# Minibinder design review: a bacterial antibiotic biosynthesis monooxygenase

Target sequence: MQQRGNKMSAATVVVSFQAKPDQVESLLKFLSGVQSRVIEAGCLSISLLQDQDDPTRIFEIEVWKTADGHQKFVQSATTSGAFKPFETLLAGPIKANYLKTVKHSEA

Starting minibinder, 75 residues: SNPVVDVFLALFDLEPGSETLRIDAEKARKLREKLGDPYAPLFDAIERKAKEQGEITLDDLLEIAEQYEAEKEAQ

The site on the target, a bacterial antibiotic biosynthesis monooxygenase, consisted of two largely helical stretches, Q23 to R37 and S76 to L89. It combined nonpolar surface at F30, G33, V34, A82, P85 and L89 with polar residues, among them the positively charged K29, R37 and K84. The starting binder met it mainly through helix 1, with further contacts from its N-terminal loop, strand 1 and helix 4.

All structures and binding changes here were computed, and none was measured. Each trial introduced mutations into the best binder so far, called the template, and was compared with it.

## Helix 1 and its flanking contacts

Trial 1 set N2S/E19L against the template: predicted binding was far weaker. The binder's N2, in the N-terminal loop, had hydrogen-bonded to target Q23, while E19 in strand 1 had bonded to target S76 and made a backbone hydrogen bond with target S80. Serine has a shorter reach than asparagine, and a leucine side chain cannot hydrogen-bond, so either mutation could have been responsible. The variant could not be placed reliably on the target.

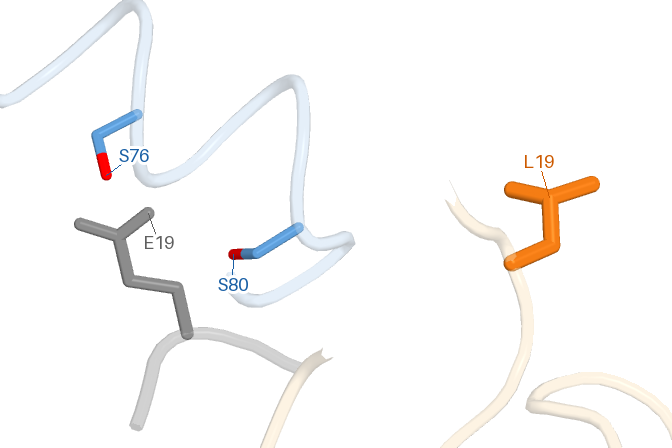
E19L near target S76 and S80, with the variant laid onto the template's pose, the old side chain in gray, the new one in orange and target residues in blue. Throughout, dashed lines are the polar contacts of just the one model drawn; some don't hold up in repeat predictions, and the text doesn't count them.

Trial 2 checked F8L in silico, and it looked like a major downgrade. F8 in helix 1 had rested against target F30, A82 and P85, spanning both stretches of the site. No dependable binding arrangement emerged with leucine. It is also hydrophobic, so the size or flat face of the ring probably mattered.

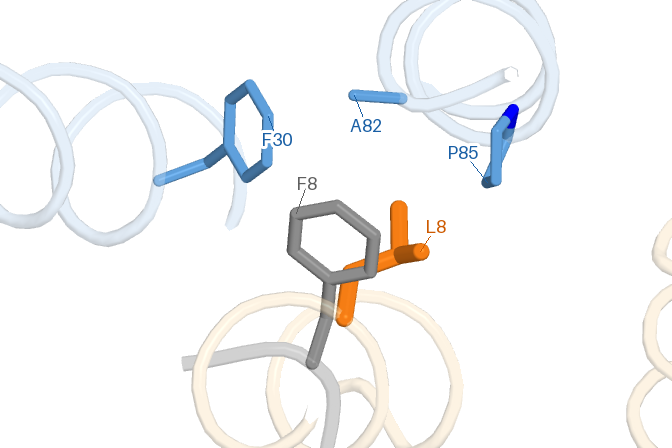
F8L with target F30, A82 and P85.

With the template as the baseline, D13L in trial 3 sharply lowered predicted affinity. D13 in helix 1 had only grazed target R37, and the variant's position was uncertain, so direct contacts did not explain the loss. A negative charge near that arginine may have helped even without a salt bridge.

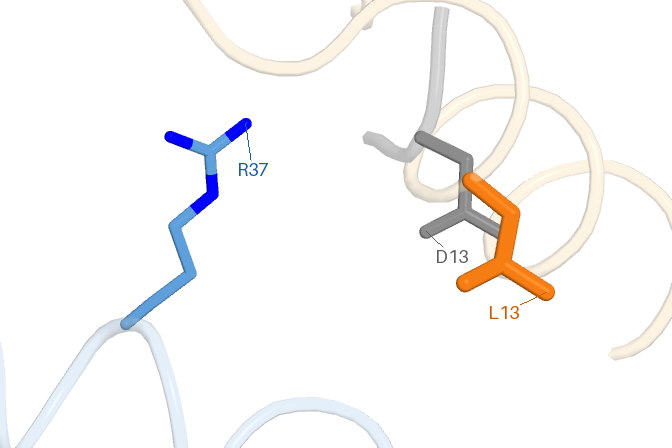
D13L beside target R37.

With L9R/E19D in trial 4, affinity was expected to fall steeply. L9 in helix 1 had lain against target K29, F30 and G33, where arginine would bring a long, positive side chain close to a lysine. Aspartate at binder position 19 kept the charge but may have fallen short of target S76. The modelled complex was too uncertain to test either idea.

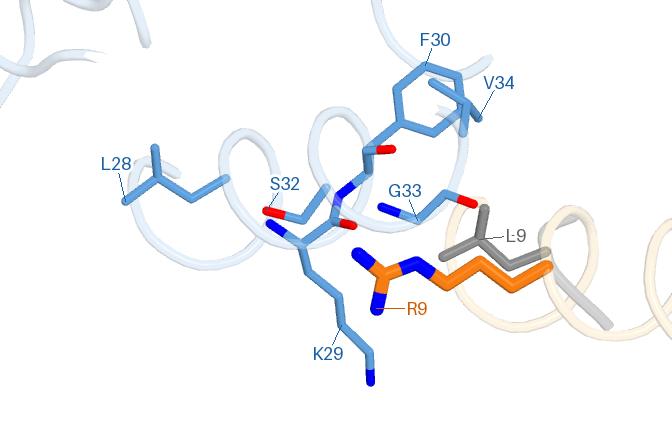
L9R laid onto the template's pose, near target K29, F30, G33 and V34.

Trial 5 compared V5E with the template: much weaker in the prediction. V5 in helix 1 had made nonpolar contact with target F30 and L89, and the variant found no convincing fit. Glutamate is costly to remove from water, and those side chains would probably offer it little in return.

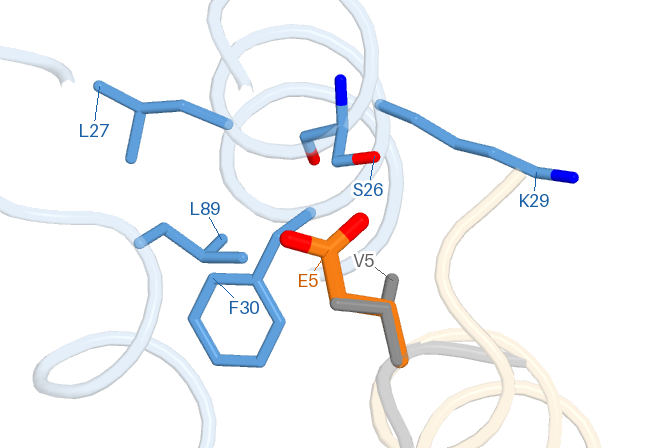
V5E laid onto the template's pose, near target S26, K29, F30 and L89.

In trial 6, computation made F8V/L9F look like a severe step down. Both helix 1 residues had touched target F30, with F8 extending to target A82 and P85, and L9 to target K29 and G33. The variant had no well-defined placement. Shrinking one side chain and enlarging its neighbor may have spoiled the surface's shape, although this trial could not apportion the loss.

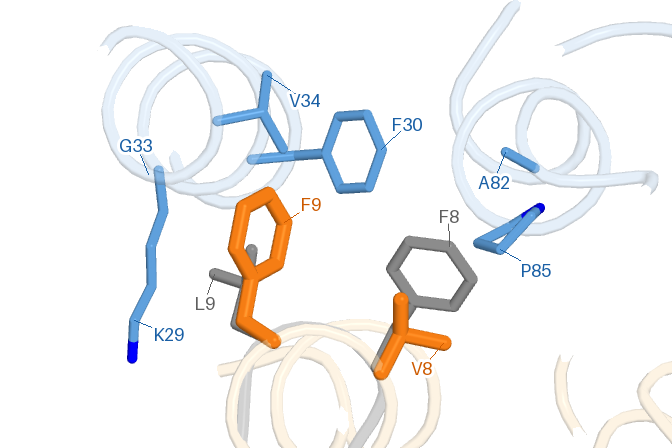
F8V/L9F laid onto the template's pose, with target K29, F30, G33, V34, A82 and P85.

Relative to the template, N2D/F12N in trial 7 greatly reduced modelled affinity. F12 in helix 1 had leaned on target V34 and R37 and made a backbone hydrogen bond with the latter. A small, polar asparagine would likely cover less of that surface. N2D also altered the partner of target Q23, however, and the variant's own contacts remained unresolved.

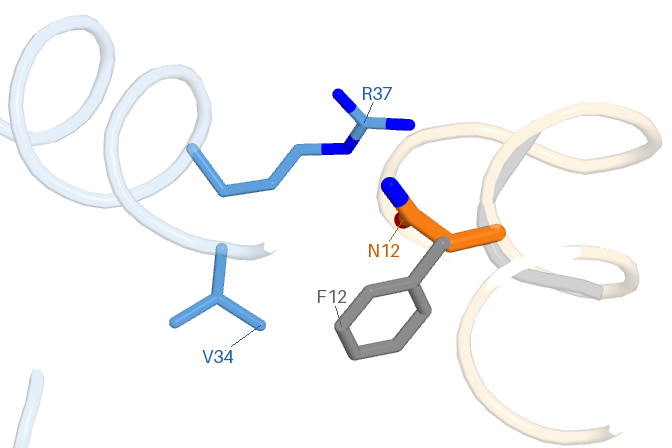
F12N laid onto the template's pose, beside target V34 and R37.

For N2G in trial 8, the forecast was a large decrease in affinity. Glycine removed the amide side chain from the residue that had bonded to target Q23, and no trustworthy complex resulted. Loss of that bond, a more flexible binder N-terminus, or both could account for this.

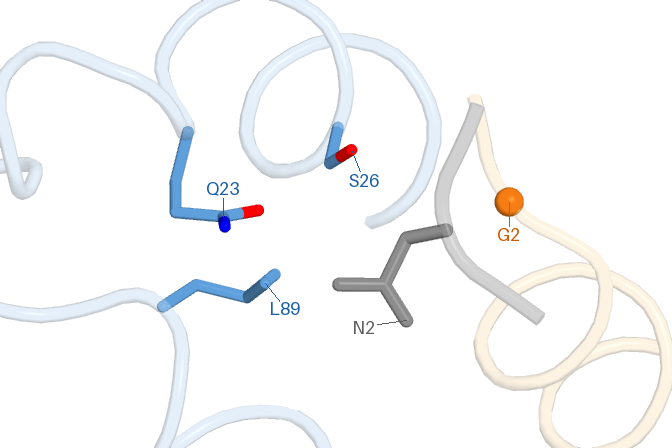
N2G with target Q23, S26 and L89.

Trial 9 weighed L9A against the template: far weaker computed binding. Leucine had covered target K29, F30 and G33, whereas the alanine variant could not be positioned with confidence. Glycine leaves a shallow hollow on a helix, and alanine was probably too short to fill the one at target G33.

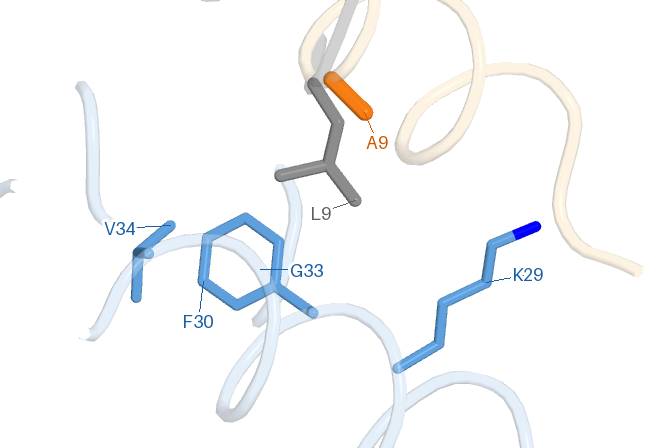
L9A laid onto the template's pose, facing target K29, F30, G33 and V34.

Checked computationally in trial 10, D6Y appeared to be a large downgrade. D6 in helix 1 had formed a salt bridge with target K29, which a neutral tyrosine cannot reproduce. The lost charge pairing was the simplest explanation, though the variant's binding geometry was unclear.

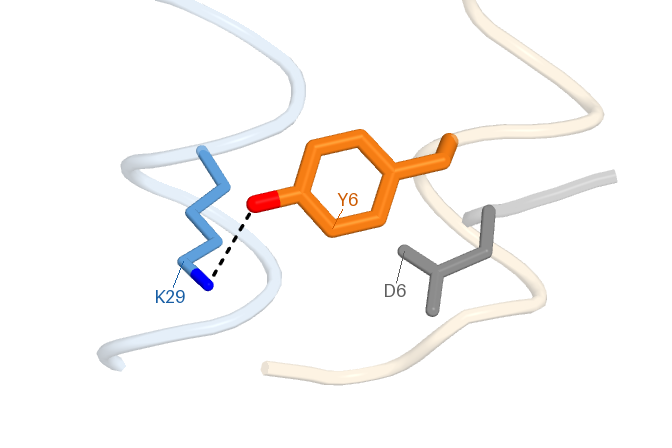
D6Y beside target K29.

Against the template baseline, N2D alone in trial 11 cut predicted affinity heavily. Aspartate is about the size of asparagine, but it is charged and lacks the amide's hydrogen-bond donor, which the bond to target Q23 may have needed. No reliable placement was found. Because this mutation sufficed for a large loss, trial 7 could not be read as evidence against F12N itself.

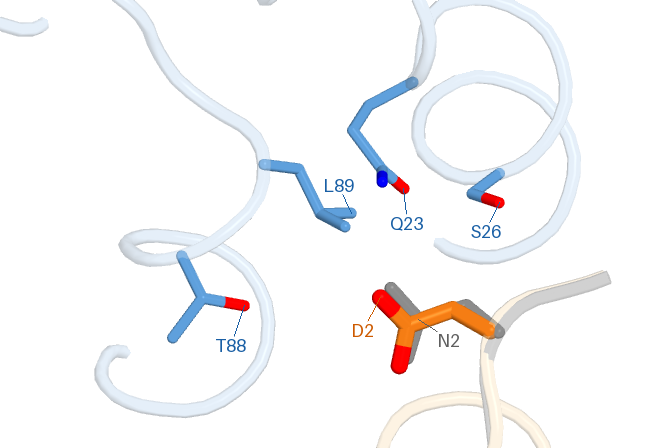
N2D laid onto the template's pose, near target Q23, S26, T88 and L89.

With L9F alone in trial 12, affinity was projected to drop substantially. Leucine's fit against target K29, F30 and G33 gave way to an ill-defined complex, perhaps because the rigid ring crowded the site. Together with L9A, this suggested a narrow preference for size and shape at binder position 9. It also left the separate effect of F8V in trial 6 unknown.

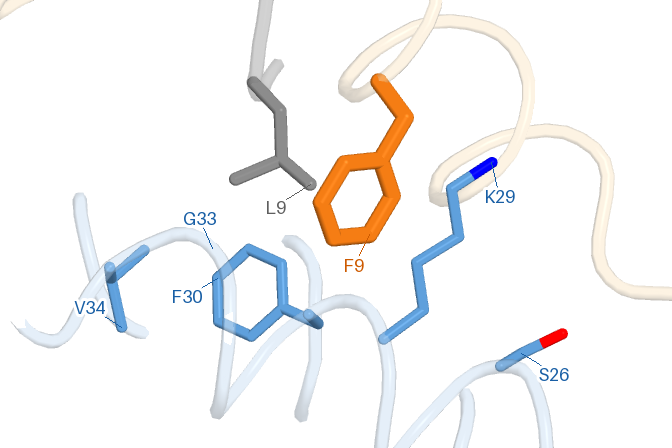
L9F with target S26, K29, F30, G33 and V34.

## A loop outside the contact surface

Trial 13 put G36F against the template: predicted binding was much weaker. This binder loop glycine had made no persistent contact with the target, and the variant's placement was uncertain, so the contacts offered no explanation. Glycine allows backbone angles that are unfavorable for phenylalanine, and the loop may have relied on them.

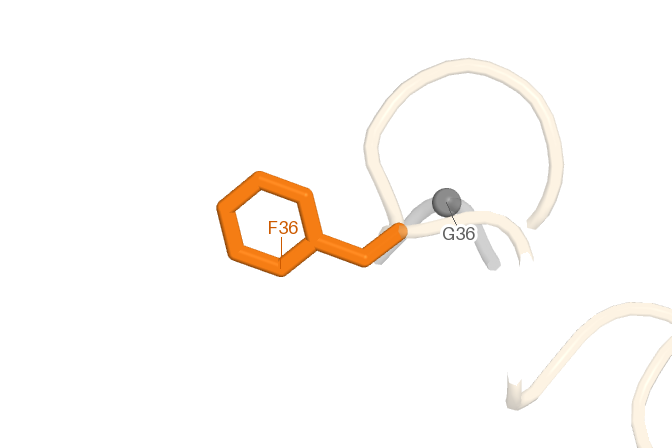
G36F laid onto the template's pose, with no target residue close enough to be drawn.

## Helices 1 and 4 at target R37 and K84 to T88

Trial 14 checked F12M/L62V in silico, and it looked like an upgrade. In helix 1, M12 kept phenylalanine's contact and backbone hydrogen bond with target R37, though not its contact with target V34. In helix 4, V62 settled against target T88, which leucine had only brushed. Elsewhere, binder L21 gained a contact with target A82.

Flexible methionine may have suited the long arginine side chain, and compact valine may have let helix 4 sit closer. Neither mutation was tried alone, so the credit belonged to the pair. Both were carried into the new template.

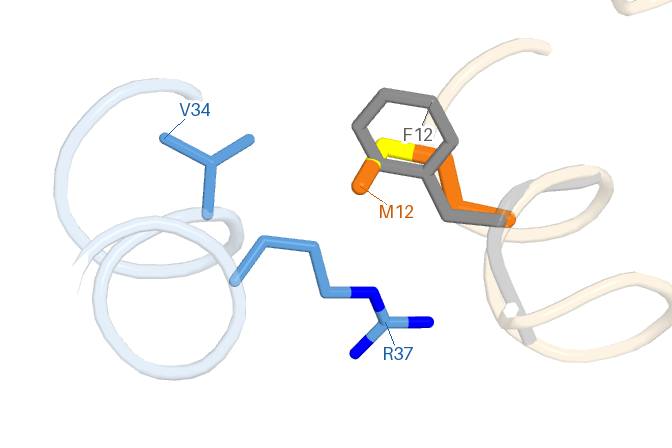
F12M with target V34 and R37.

With that template as the baseline, L58A in trial 15 raised predicted affinity by a wide margin. L58 in helix 4 had been resting on target P85, whereas alanine lay against target K84. Binder V62 also reached target K84, and target T88 gained a hydrogen bond from binder N2 and a contact from binder V4. The contact between binder L21 and target A82 was lost.

These scattered changes suggested that removing bulk let the binder settle differently against this target helix. L58A joined F12M/L62V in the template.

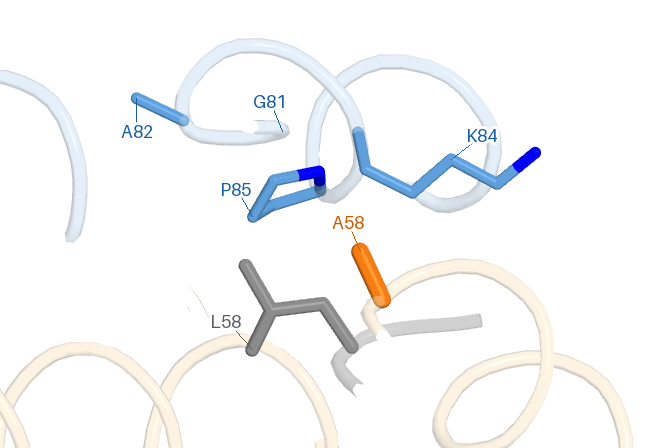
L58A with target G81, A82, K84 and P85.

## The loop near target R37

For S18A in trial 16, affinity was expected to decrease sharply. S18, in the loop before strand 1, had made a backbone hydrogen bond with target R37, while alanine held no lasting target contact. Alanine has the same backbone groups, so the serine hydroxyl may have helped shape the loop.

Binder N2 and V4 also lost their interactions with target T88, and binder V62 lost target K84. New contacts from binder N2, V5 and T20 to target S26, K29 and S80, respectively, apparently did not compensate. The template kept S18.

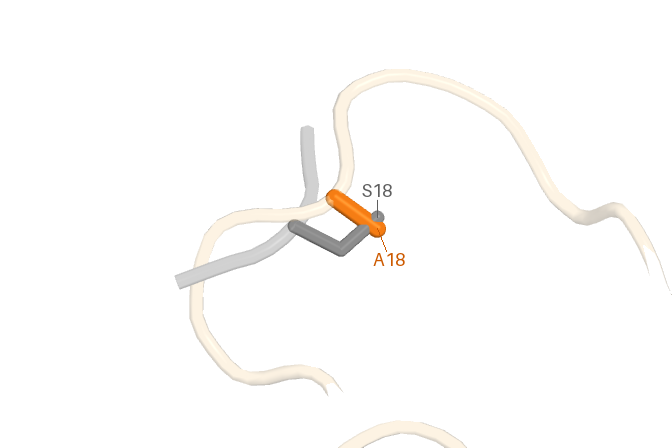
S18A, with no target residue close enough to be drawn.

Trial 17 compared E15A/K27I with the template: far weaker modelled binding. The binder's loop residue E15 had only skimmed target R37, and K27 in helix 2 had made no sustained target contact. Neither replacement engaged the target. Elsewhere, binder N2 and V4 lost target T88, and binder L9 lost target F30. Contacts at the mutated positions did not explain this, although weaker attraction to target R37 or a shift in the binder's fold was possible. Neither mutation was kept.

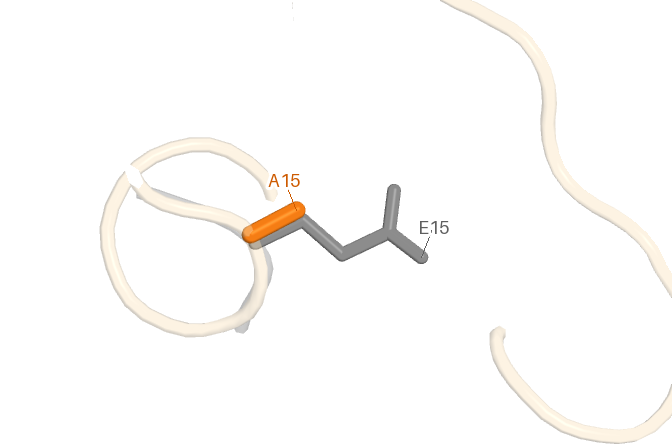
E15A, with no target residue close enough to be drawn.

## The whole interface

The best design was the trial 15 variant, carrying F12M/L58A/L62V, and it was predicted to bind far more strongly than the starting binder.

Final sequence: SNPVVDVFLALMDLEPGSETLRIDAEKARKLREKLGDPYAPLFDAIERKAKEQGEITADDLVEIAEQYEAEKEAQ

Its interface was modelled with confidence. Helix 1 lay across target F30, with binder M12 touching both V34 and R37 of the target. Binder L21 shared a backbone-to-backbone hydrogen bond with target S80, and binder D59 formed a salt bridge with target K84.

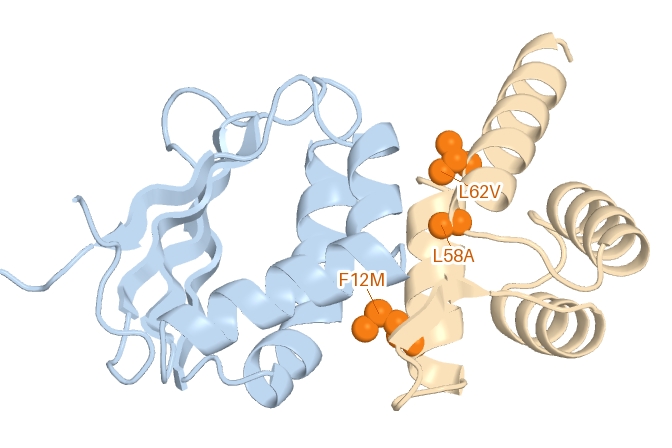
The whole final complex, with the target in pale blue, the binder in pale orange and the side chains changed by F12M/L58A/L62V as orange spheres.

The predictions favored a closely fitted nonpolar face on binder helix 1: valines at 4 and 5 against target P85, T88, F30 and L89, phenylalanine at 8 between target F30 and P85, and leucine at 9 over target G33. On helix 4 they favored smaller side chains facing target K84 and T88, namely alanine at 58 and valine at 62. The valine was supported only together with methionine at 12.

Around that core, they favored an amide at binder position 2 for target Q23 and T88, an acid at 6 for target K29, and serine at 18 near target R37. They also favored keeping binder D13 and G36, for less clear reasons. Binder E15, E19 and K27 were changed only in double mutations, and V4, L21 and D59 were never varied, so their individual requirements remained open.

The changes to avoid, by these predictions, were a negative charge at binder position 5, loss of the ring at 8, a much smaller or an aromatic side chain at 9, and removal of the polar groups bordering the nonpolar face.